The target is a response regulator receiver domain-containing protein from Algoriphagus: MKIKLLIIDDDKVSLLIAEKFLIVSGIKKIVQEILIFNKPIDALKLLFAAEDNDEMCQLWILLDINMPKISGWDFLNRVESVDLKKDVKVIMLTSSISEEDKNRAASYNSVYGYISKPLDMDKCNEIKQIILNSENGI

The starting design is a 69-residue helical minibinder: SDEEVDALFALFFDLLKELKRSDDALEVIEEYREKFREMGPDSEEARELLELFLDILDDIAEIFAEEAQ

The two are predicted to dock like this:
Amino acid sequence: MKIKLLIIDDDKVSLLIAEKFLIVSGIKKIVQEILIFNKPIDALKLLFAAEDNDEMCQLWILLDINMPKISGWDFLNRVESVDLKKDVKVIMLTSSISEEDKNRAASYNSVYGYISKPLDMDKCNEIKQIILNSENGI
Amino acid sequence: SDEEVDALFALFFDLLKELKRSDDALEVIEEYREKFREMGPDSEEARELLELFLDILDDIAEIFAEEAQ
């Protein structure tokens, strides 16, 4: 199983921190590729590409909520409203700590976790466990 | 040591808060770079983390310098 990790956040500093902390946590032992997207439209273009999809490839997305033009909610709605023919799973990685946002995220079938910024090593380990537990449960 | 690692993260999170509040991100980064260098951690784990944070500060500074152009 090849796993690609996409990190989507309009804040370049947040993207930098997430990538570096996750690499230091050893996430590359679990995922084969990390792709960062400062604009969610570019990640949607990748997801909707007409190219032949590798059946042995799983996509995990770390997704911020508060992004201009296309919010994390807009992103989730688009992912779930279209047959992507790809195995796509989402973990929210966002500054929002509201119970309303947590409950809303949990209503999406693609969402497997909700993690608040800022990241630390415990939160990076939680992300790794969510990914690992999903593989075992499938 | 765990105490040194906790202190490094606390300083790093304090930096992130100050970056959001400040009009001059590059000045904040330089202030915190000095603070990090003054900590002088003993354990190998803490020294590695310090180097990671200093590397991150350099990359963050580059982001803000590019945006100022």

The site comprises target Lys12, Val13, Leu16, Ile17, Lys20, Phe21, Val24 and Met121 in helices, and Ser95, Pro118, Leu119 and Asp120 in loops. The binder meets it with helices 1 and 3. All structures and outcomes here are computed predictions, not laboratory measurements. Each design is made from the best design so far, and its mutations are kept only if it takes that place.

## Design 1: position 52

Binder Leu52, on helix 3 against target Phe21 and Val24, is mutated to Ala. This binder is predicted to engage the target far less tightly than the starting design does. It cannot be placed on the target with confidence, probably because a methyl group leaves too much of this hydrophobic patch uncovered.

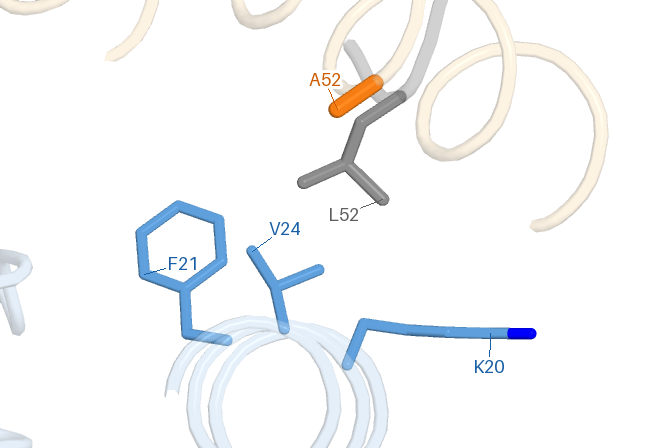
Leu52 to Ala beside target Lys20, Phe21 and Val24, with the old side chain gray, the new one orange and target residues blue. These views use one predicted model apiece and draw its polar contacts as dashes; only those that persist from model to model count as bonds in the text.

## Design 2: position 12

Phe12 to Tyr changes a helix 1 residue that lies against target Ile17 and Phe21. All told, the variant is predicted to bind much more weakly. Tyr12 makes no lasting contact, and binder Leu16 loses target Ile17. The added hydroxyl may be costly to bury among these nonpolar side chains.

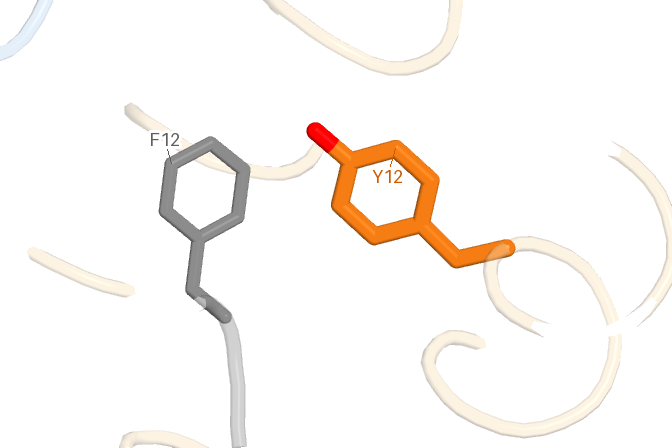
Phe12 to Tyr, with the old binder superposed on the new pose and no target residue near enough to draw.

## Design 3: position 52

Binder Leu52, which contacts target Phe21 and Val24, now becomes Phe. The mutation makes for a better predicted binder and is carried forward. Phe52 keeps both contacts and adds target Lys20, although binder Phe9 loses target Asp120. The broad ring probably covers the patch more fully than Leu does.

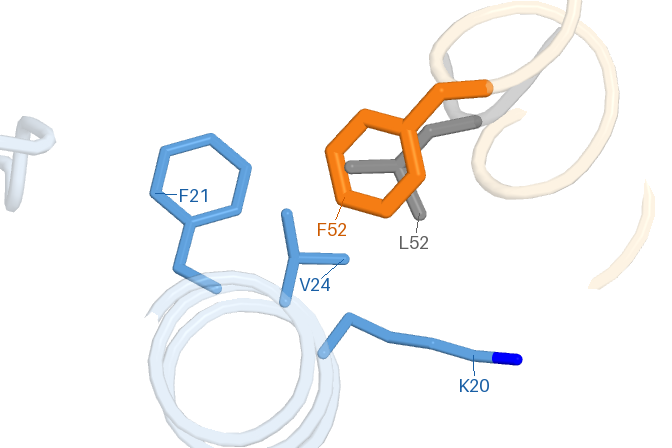
Leu52 to Phe with target Lys20, Phe21 and Val24.

## Design 4: positions 13 and 27

Phe13 to Leu alters the helix 1 residue resting on target Pro118, while Glu27 to Ala alters a helix 2 residue with no regular target contact. The prediction is that the pair greatly reduces binding. No reliable binding mode emerges. Aromatic rings pack well against proline, so losing Phe13 is a plausible cause, but Ala27 may also contribute.

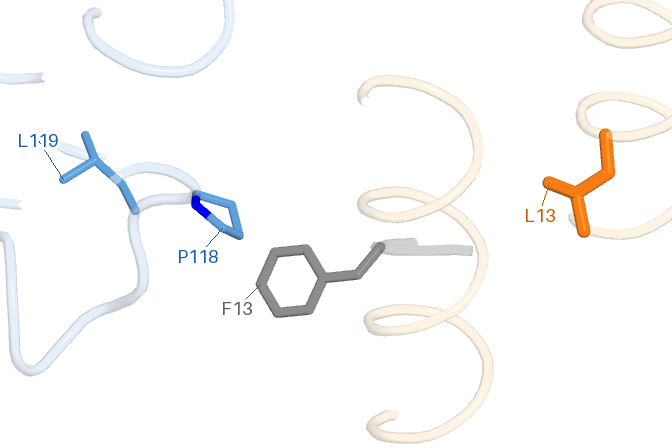
Phe13 to Leu near target Pro118 and Leu119, with the variant superposed on the earlier design's pose.

## Design 5: positions 16 and 60

Binder Leu16, on helix 1 against target Ile17, becomes Trp, and Ile60, on helix 3 against target Val13, becomes Leu. This binder is expected to engage the target far less tightly than the best design so far. Trp16 reaches target Val13, Ile17 and Pro118, and Leu60 touches target Val13 and Leu16, but binder Ile63 loses Val13. The new shapes may crowd the packing around Val13 despite touching more residues.

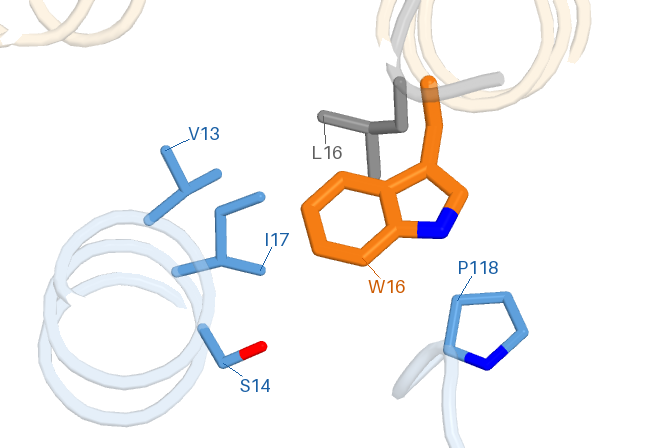
Leu16 to Trp with target Val13, Ser14, Ile17 and Pro118.

## Design 6: positions 12 and 53

Phe12 to Ala and Phe53 to Met replace two binder rings that contact target Phe21, the first also touching Ile17. Overall, the variant binds much more weakly in the model. Its position on the target is uncertain. The pair probably dismantles the aromatic cluster around Phe21, though the share of each mutation is unknown.

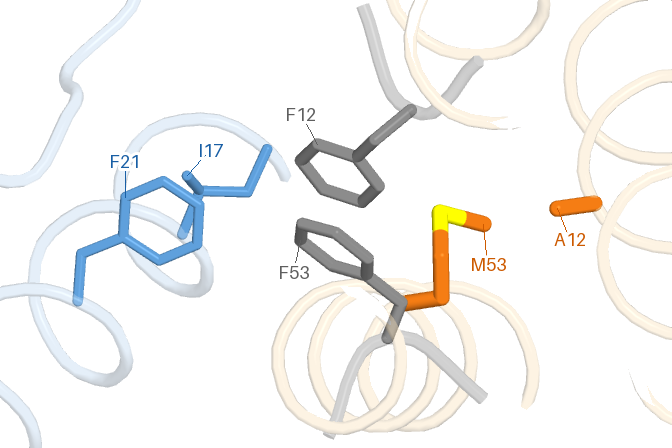
Phe12 to Ala and Phe53 to Met near target Ile17 and Phe21, with the variant superposed on the earlier design's pose.

## Design 7: position 9

Binder Phe9, on helix 1 against target Phe21, is mutated to Ile. This makes for a far worse predicted binder. Ile9 does not reliably reach the target, and binder Phe12 loses target Ile17. Hydrophobicity alone appears insufficient here, as the shorter, branched side chain lacks the reach of a ring.

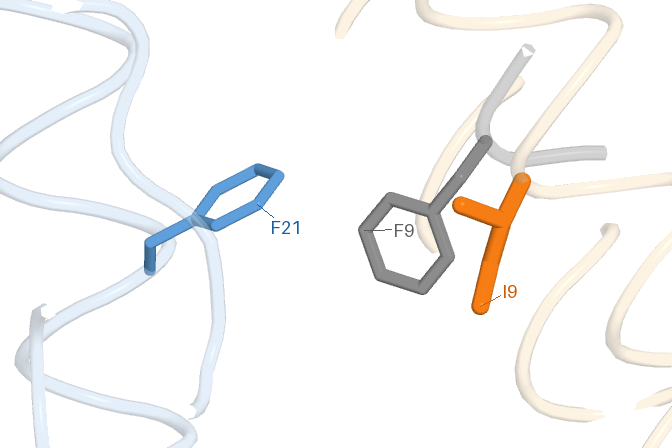
Phe9 to Ile with target Phe21.

## Design 8: positions 53 and 55

On helix 3, Phe53 to Trp enlarges a ring touching target Phe21, and Asp55 to Gln neutralizes a residue that forms a salt bridge with target Lys20. The computed verdict is a large reduction in binding. The binder finds no convincing placement. The indole may be too bulky, the lost charge may matter, or both.

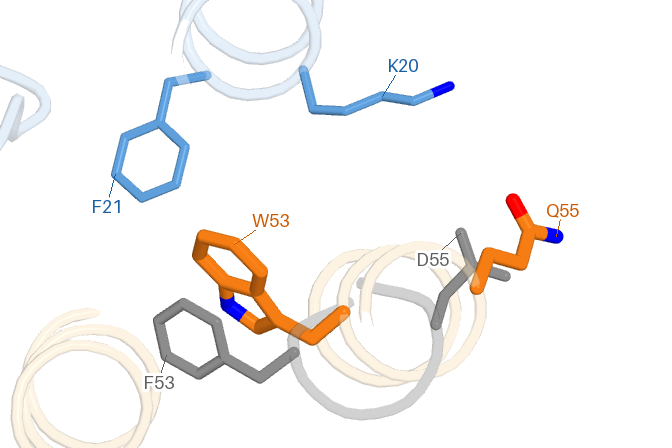
Phe53 to Trp and Asp55 to Gln with target Lys20 and Phe21.

## Design 9: positions 13 and 60

Binder Phe13, against target Pro118, becomes Arg, and Ile60, against target Val13, becomes Val. The resulting binder is predicted to engage the target less tightly than the best design so far. Both new residues keep those partners, while binder Phe9 gains target Asp120 and binder Asp59 adds packing against target Lys20. Arg and Val may offer less nonpolar surface to the same partners.

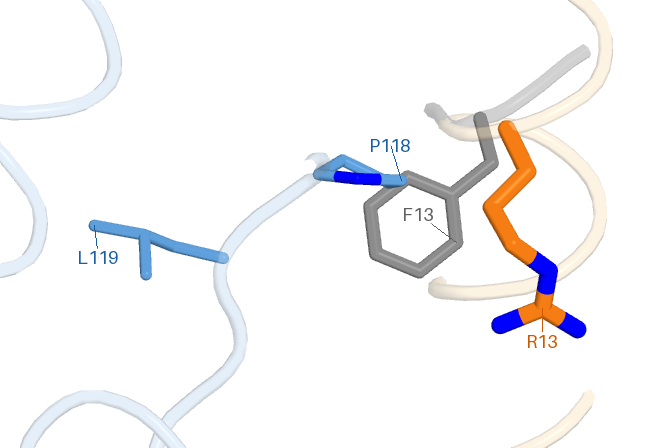
Phe13 to Arg with target Pro118 and Leu119.

## Design 10: positions 52 and 53

Phe52 to Asn replaces the ring covering target Lys20, Phe21 and Val24, and Phe53 to Tyr modifies its neighbor, which touches Phe21. All told, the variant is expected to bind far more weakly. The complex has no dependable geometry. Both mutations bring polar groups to a largely nonpolar patch, which probably makes it harder to bury.

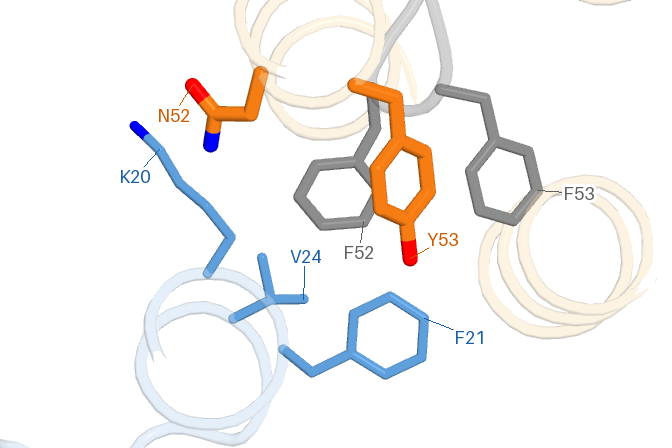
Phe52 to Asn and Phe53 to Tyr with target Lys20, Phe21 and Val24.

## Design 11: positions 12 and 56

Binder Phe12, against target Ile17 and Phe21, becomes Tyr, and Ile56, on helix 3 against target Lys20 and Phe21, becomes Val. Together they make for a much worse binder in the prediction. The model cannot settle on a placement. Tyr12 alone carries a large penalty in design 2, so little can be concluded about Val56.

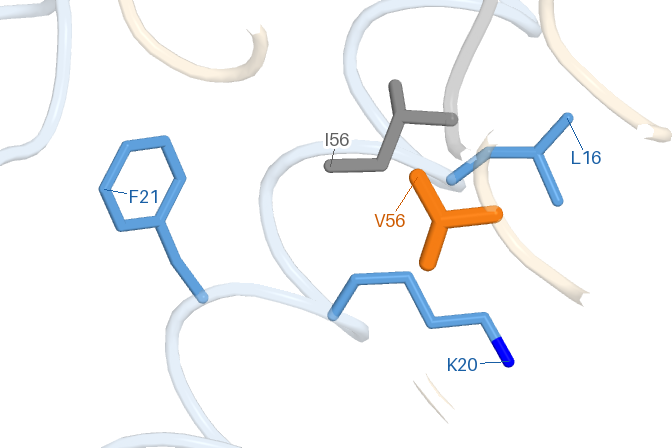
Ile56 to Val with target Leu16, Lys20 and Phe21.

## Design 12: position 56

Ile56 to Tyr changes only the binder residue lying against target Lys20 and Phe21. The predicted effect is to reduce binding sharply. No trustworthy pose results. Position 56 sits in the middle of the helix 3 contact face, where a long ring with a polar tip probably has too little room.

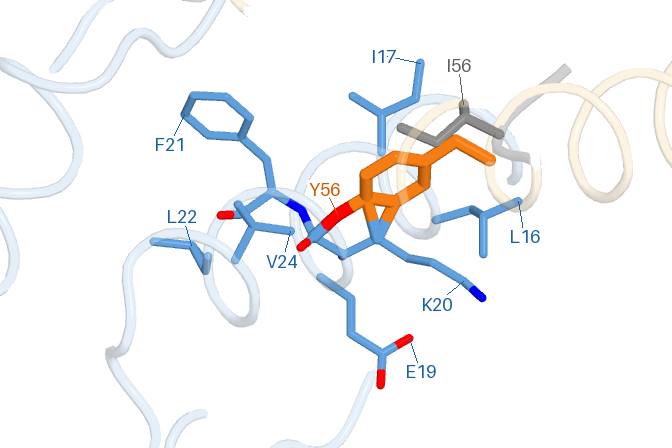
Ile56 to Tyr amid target Leu16, Ile17, Lys20, Phe21 and Val24.

## Design 13: position 67

Binder Glu67, near the end of helix 3 and just grazing target Lys12, is mutated to Tyr. This binder is modelled as engaging the target far less tightly than the best design so far. Tyr67 grazes the same lysine, so the contacts do not explain the drop. A lost long-range charge attraction is one possibility.

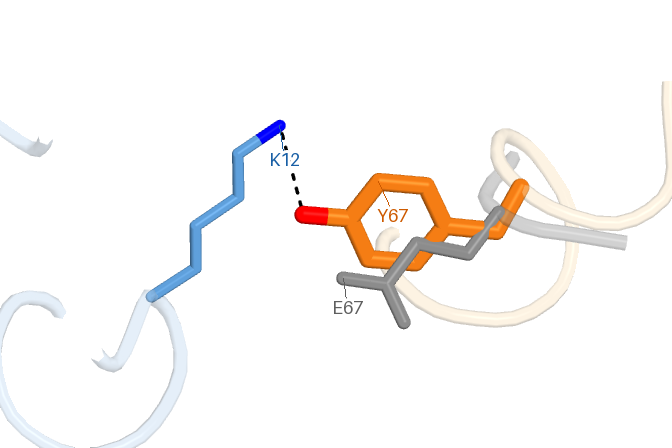
Glu67 to Tyr with target Lys12.

## Design 14: positions 52 and 53

Binder Phe52, against target Lys20, Phe21 and Val24, becomes Asp, and Phe53, against Phe21, becomes Leu. On balance, the variant is predicted to bind much more weakly. Its docking is unresolved. Any attraction between Asp52 and target Lys20 seems unable to offset losing two rings and placing a charge beside Phe21 and Val24.

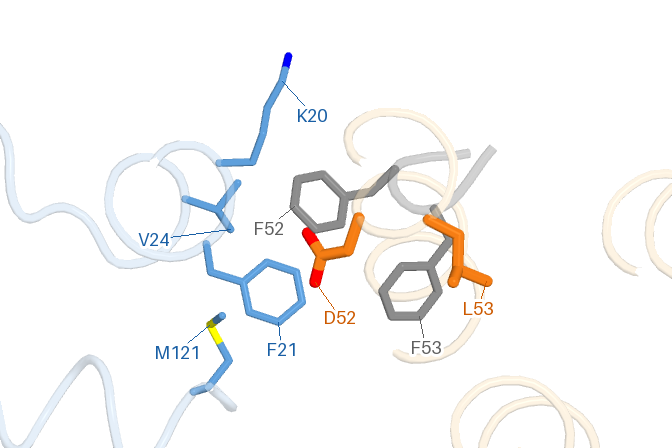
Phe52 to Asp and Phe53 to Leu near target Lys20, Phe21, Val24 and Met121, with the variant superposed on the earlier design's pose.

## Design 15: positions 15 and 59

Leu15 to Phe changes a helix 1 residue without consistent target contact. Asp59 to Gly removes a helix 3 side chain that touches target Leu16 and forms a salt bridge with target Lys20. The pair makes for a better predicted binder, and both mutations are carried forward.

Phe15 stays clear of the target and Gly59 only brushes target Leu16, so the contacts do not account for the gain. Phe15 might improve the binder's own packing, or Gly59 might spare a charge from burial beside that leucine. In this combination, the Asp59 salt bridge is dispensable.

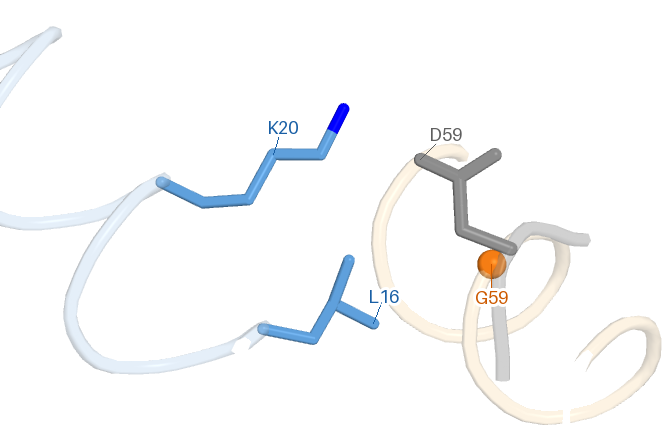
Asp59 to Gly with target Leu16 and Lys20.

## Design 16: positions 20 and 52

The binder's own Lys20, on helix 1 with no persistent target contact, becomes Phe, while Phe52, against target Lys20, Phe21 and Val24, reverts to Leu. The prediction is that this reduces binding. Phe20 makes no lasting contact either, Leu52 keeps all three partners, and binder Phe9 gains target Met121. The result agrees with design 3 in suggesting that a ring covers the patch better, although Phe20 may share responsibility.

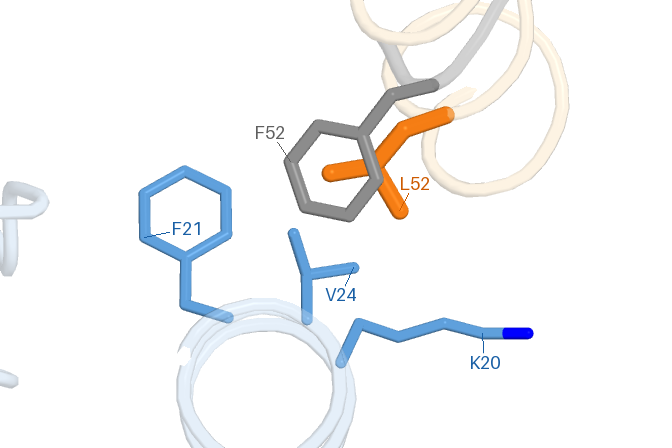
Phe52 to Leu with target Lys20, Phe21 and Val24.

## Design 17: positions 16 and 60

Binder Leu16, against target Ile17, becomes His, and Ile60, against target Val13, becomes Ser. This binder is expected to engage the target far less tightly than the best design so far. His16 still meets Ile17, Ser60 only skims target Val13 and Leu16, and binder Leu19 comes into contact with Val13. The two polar replacements are probably poor partners for this aliphatic surface.

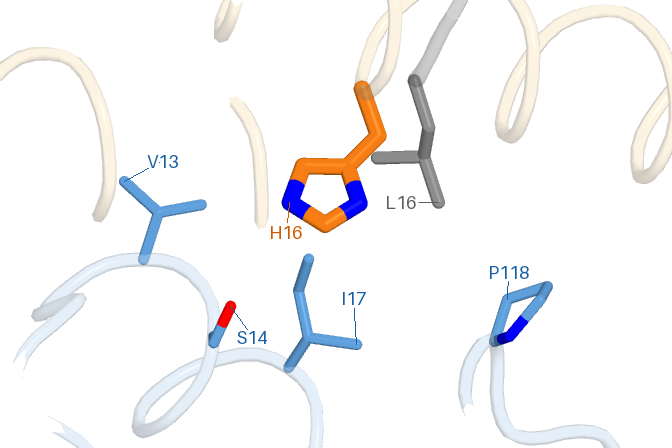
Leu16 to His with target Val13, Ser14, Ile17 and Pro118.

## Design 18: positions 3 and 9

Glu3 to Pro changes a residue at the start of helix 1 with no stable target contact, and Phe9 to Tyr modifies a ring resting on target Phe21. All told, the variant is predicted to bind more strongly, and both mutations are kept. Pro3 remains off the interface, while Tyr9 touches target Phe21 and Asp120. A hydroxyl may suit this polar edge, and proline is often tolerated in a helix's first turn, but their effects are not separated.

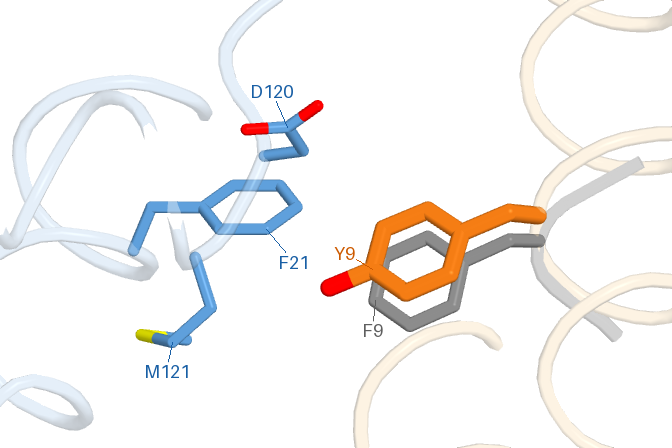
Phe9 to Tyr with target Phe21, Asp120 and Met121.

## The final design

The best design overall is design 18: SDPEVDALYALFFDFLKELKRSDDALEVIEEYREKFREMGPDSEEARELLEFFLDILDGIAEIFAEEAQ

It carries Glu3 to Pro, Phe9 to Tyr, Leu15 to Phe, Leu52 to Phe and Asp59 to Gly. It is predicted to bind far better than the starting design, and its interface is modelled with confidence.

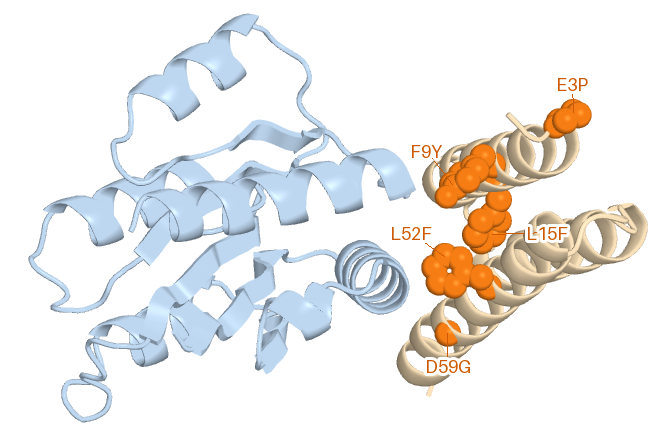
The whole final complex, with the target pale blue, the binder pale orange and side chains that differ from the start as orange spheres.

## What the target wants

The predictions favor a hydrophobic cluster around target Phe21, formed by binder positions 9, 12, 52 and 56. Position 9 favors a ring, Phe or Tyr, over Ile. Position 12 favors Phe without a hydroxyl, position 52 favors Phe over Leu and especially Ala, and position 56 favors Ile over Tyr. Neighboring Phe53 is best retained, though it is never changed alone.

Elsewhere, the favored designs place Phe13 against target Pro118, Leu16 against target Ile17, and Ile60, Ile63 and Phe64 around target Val13. The evidence for positions 13, 16 and 60 comes from paired mutations, and positions 63 and 64 are untested. These designs also keep Asp55 paired with target Lys20 and Glu67 near target Lys12, whereas the acid at position 59 can go, at least alongside Phe15.

The predictions argue against shrinking the rings around target Phe21, burying polar groups on the nonpolar patches, and forcing bulky side chains into positions such as 56. They favor a close match of shape and chemistry over simply touching more of the target.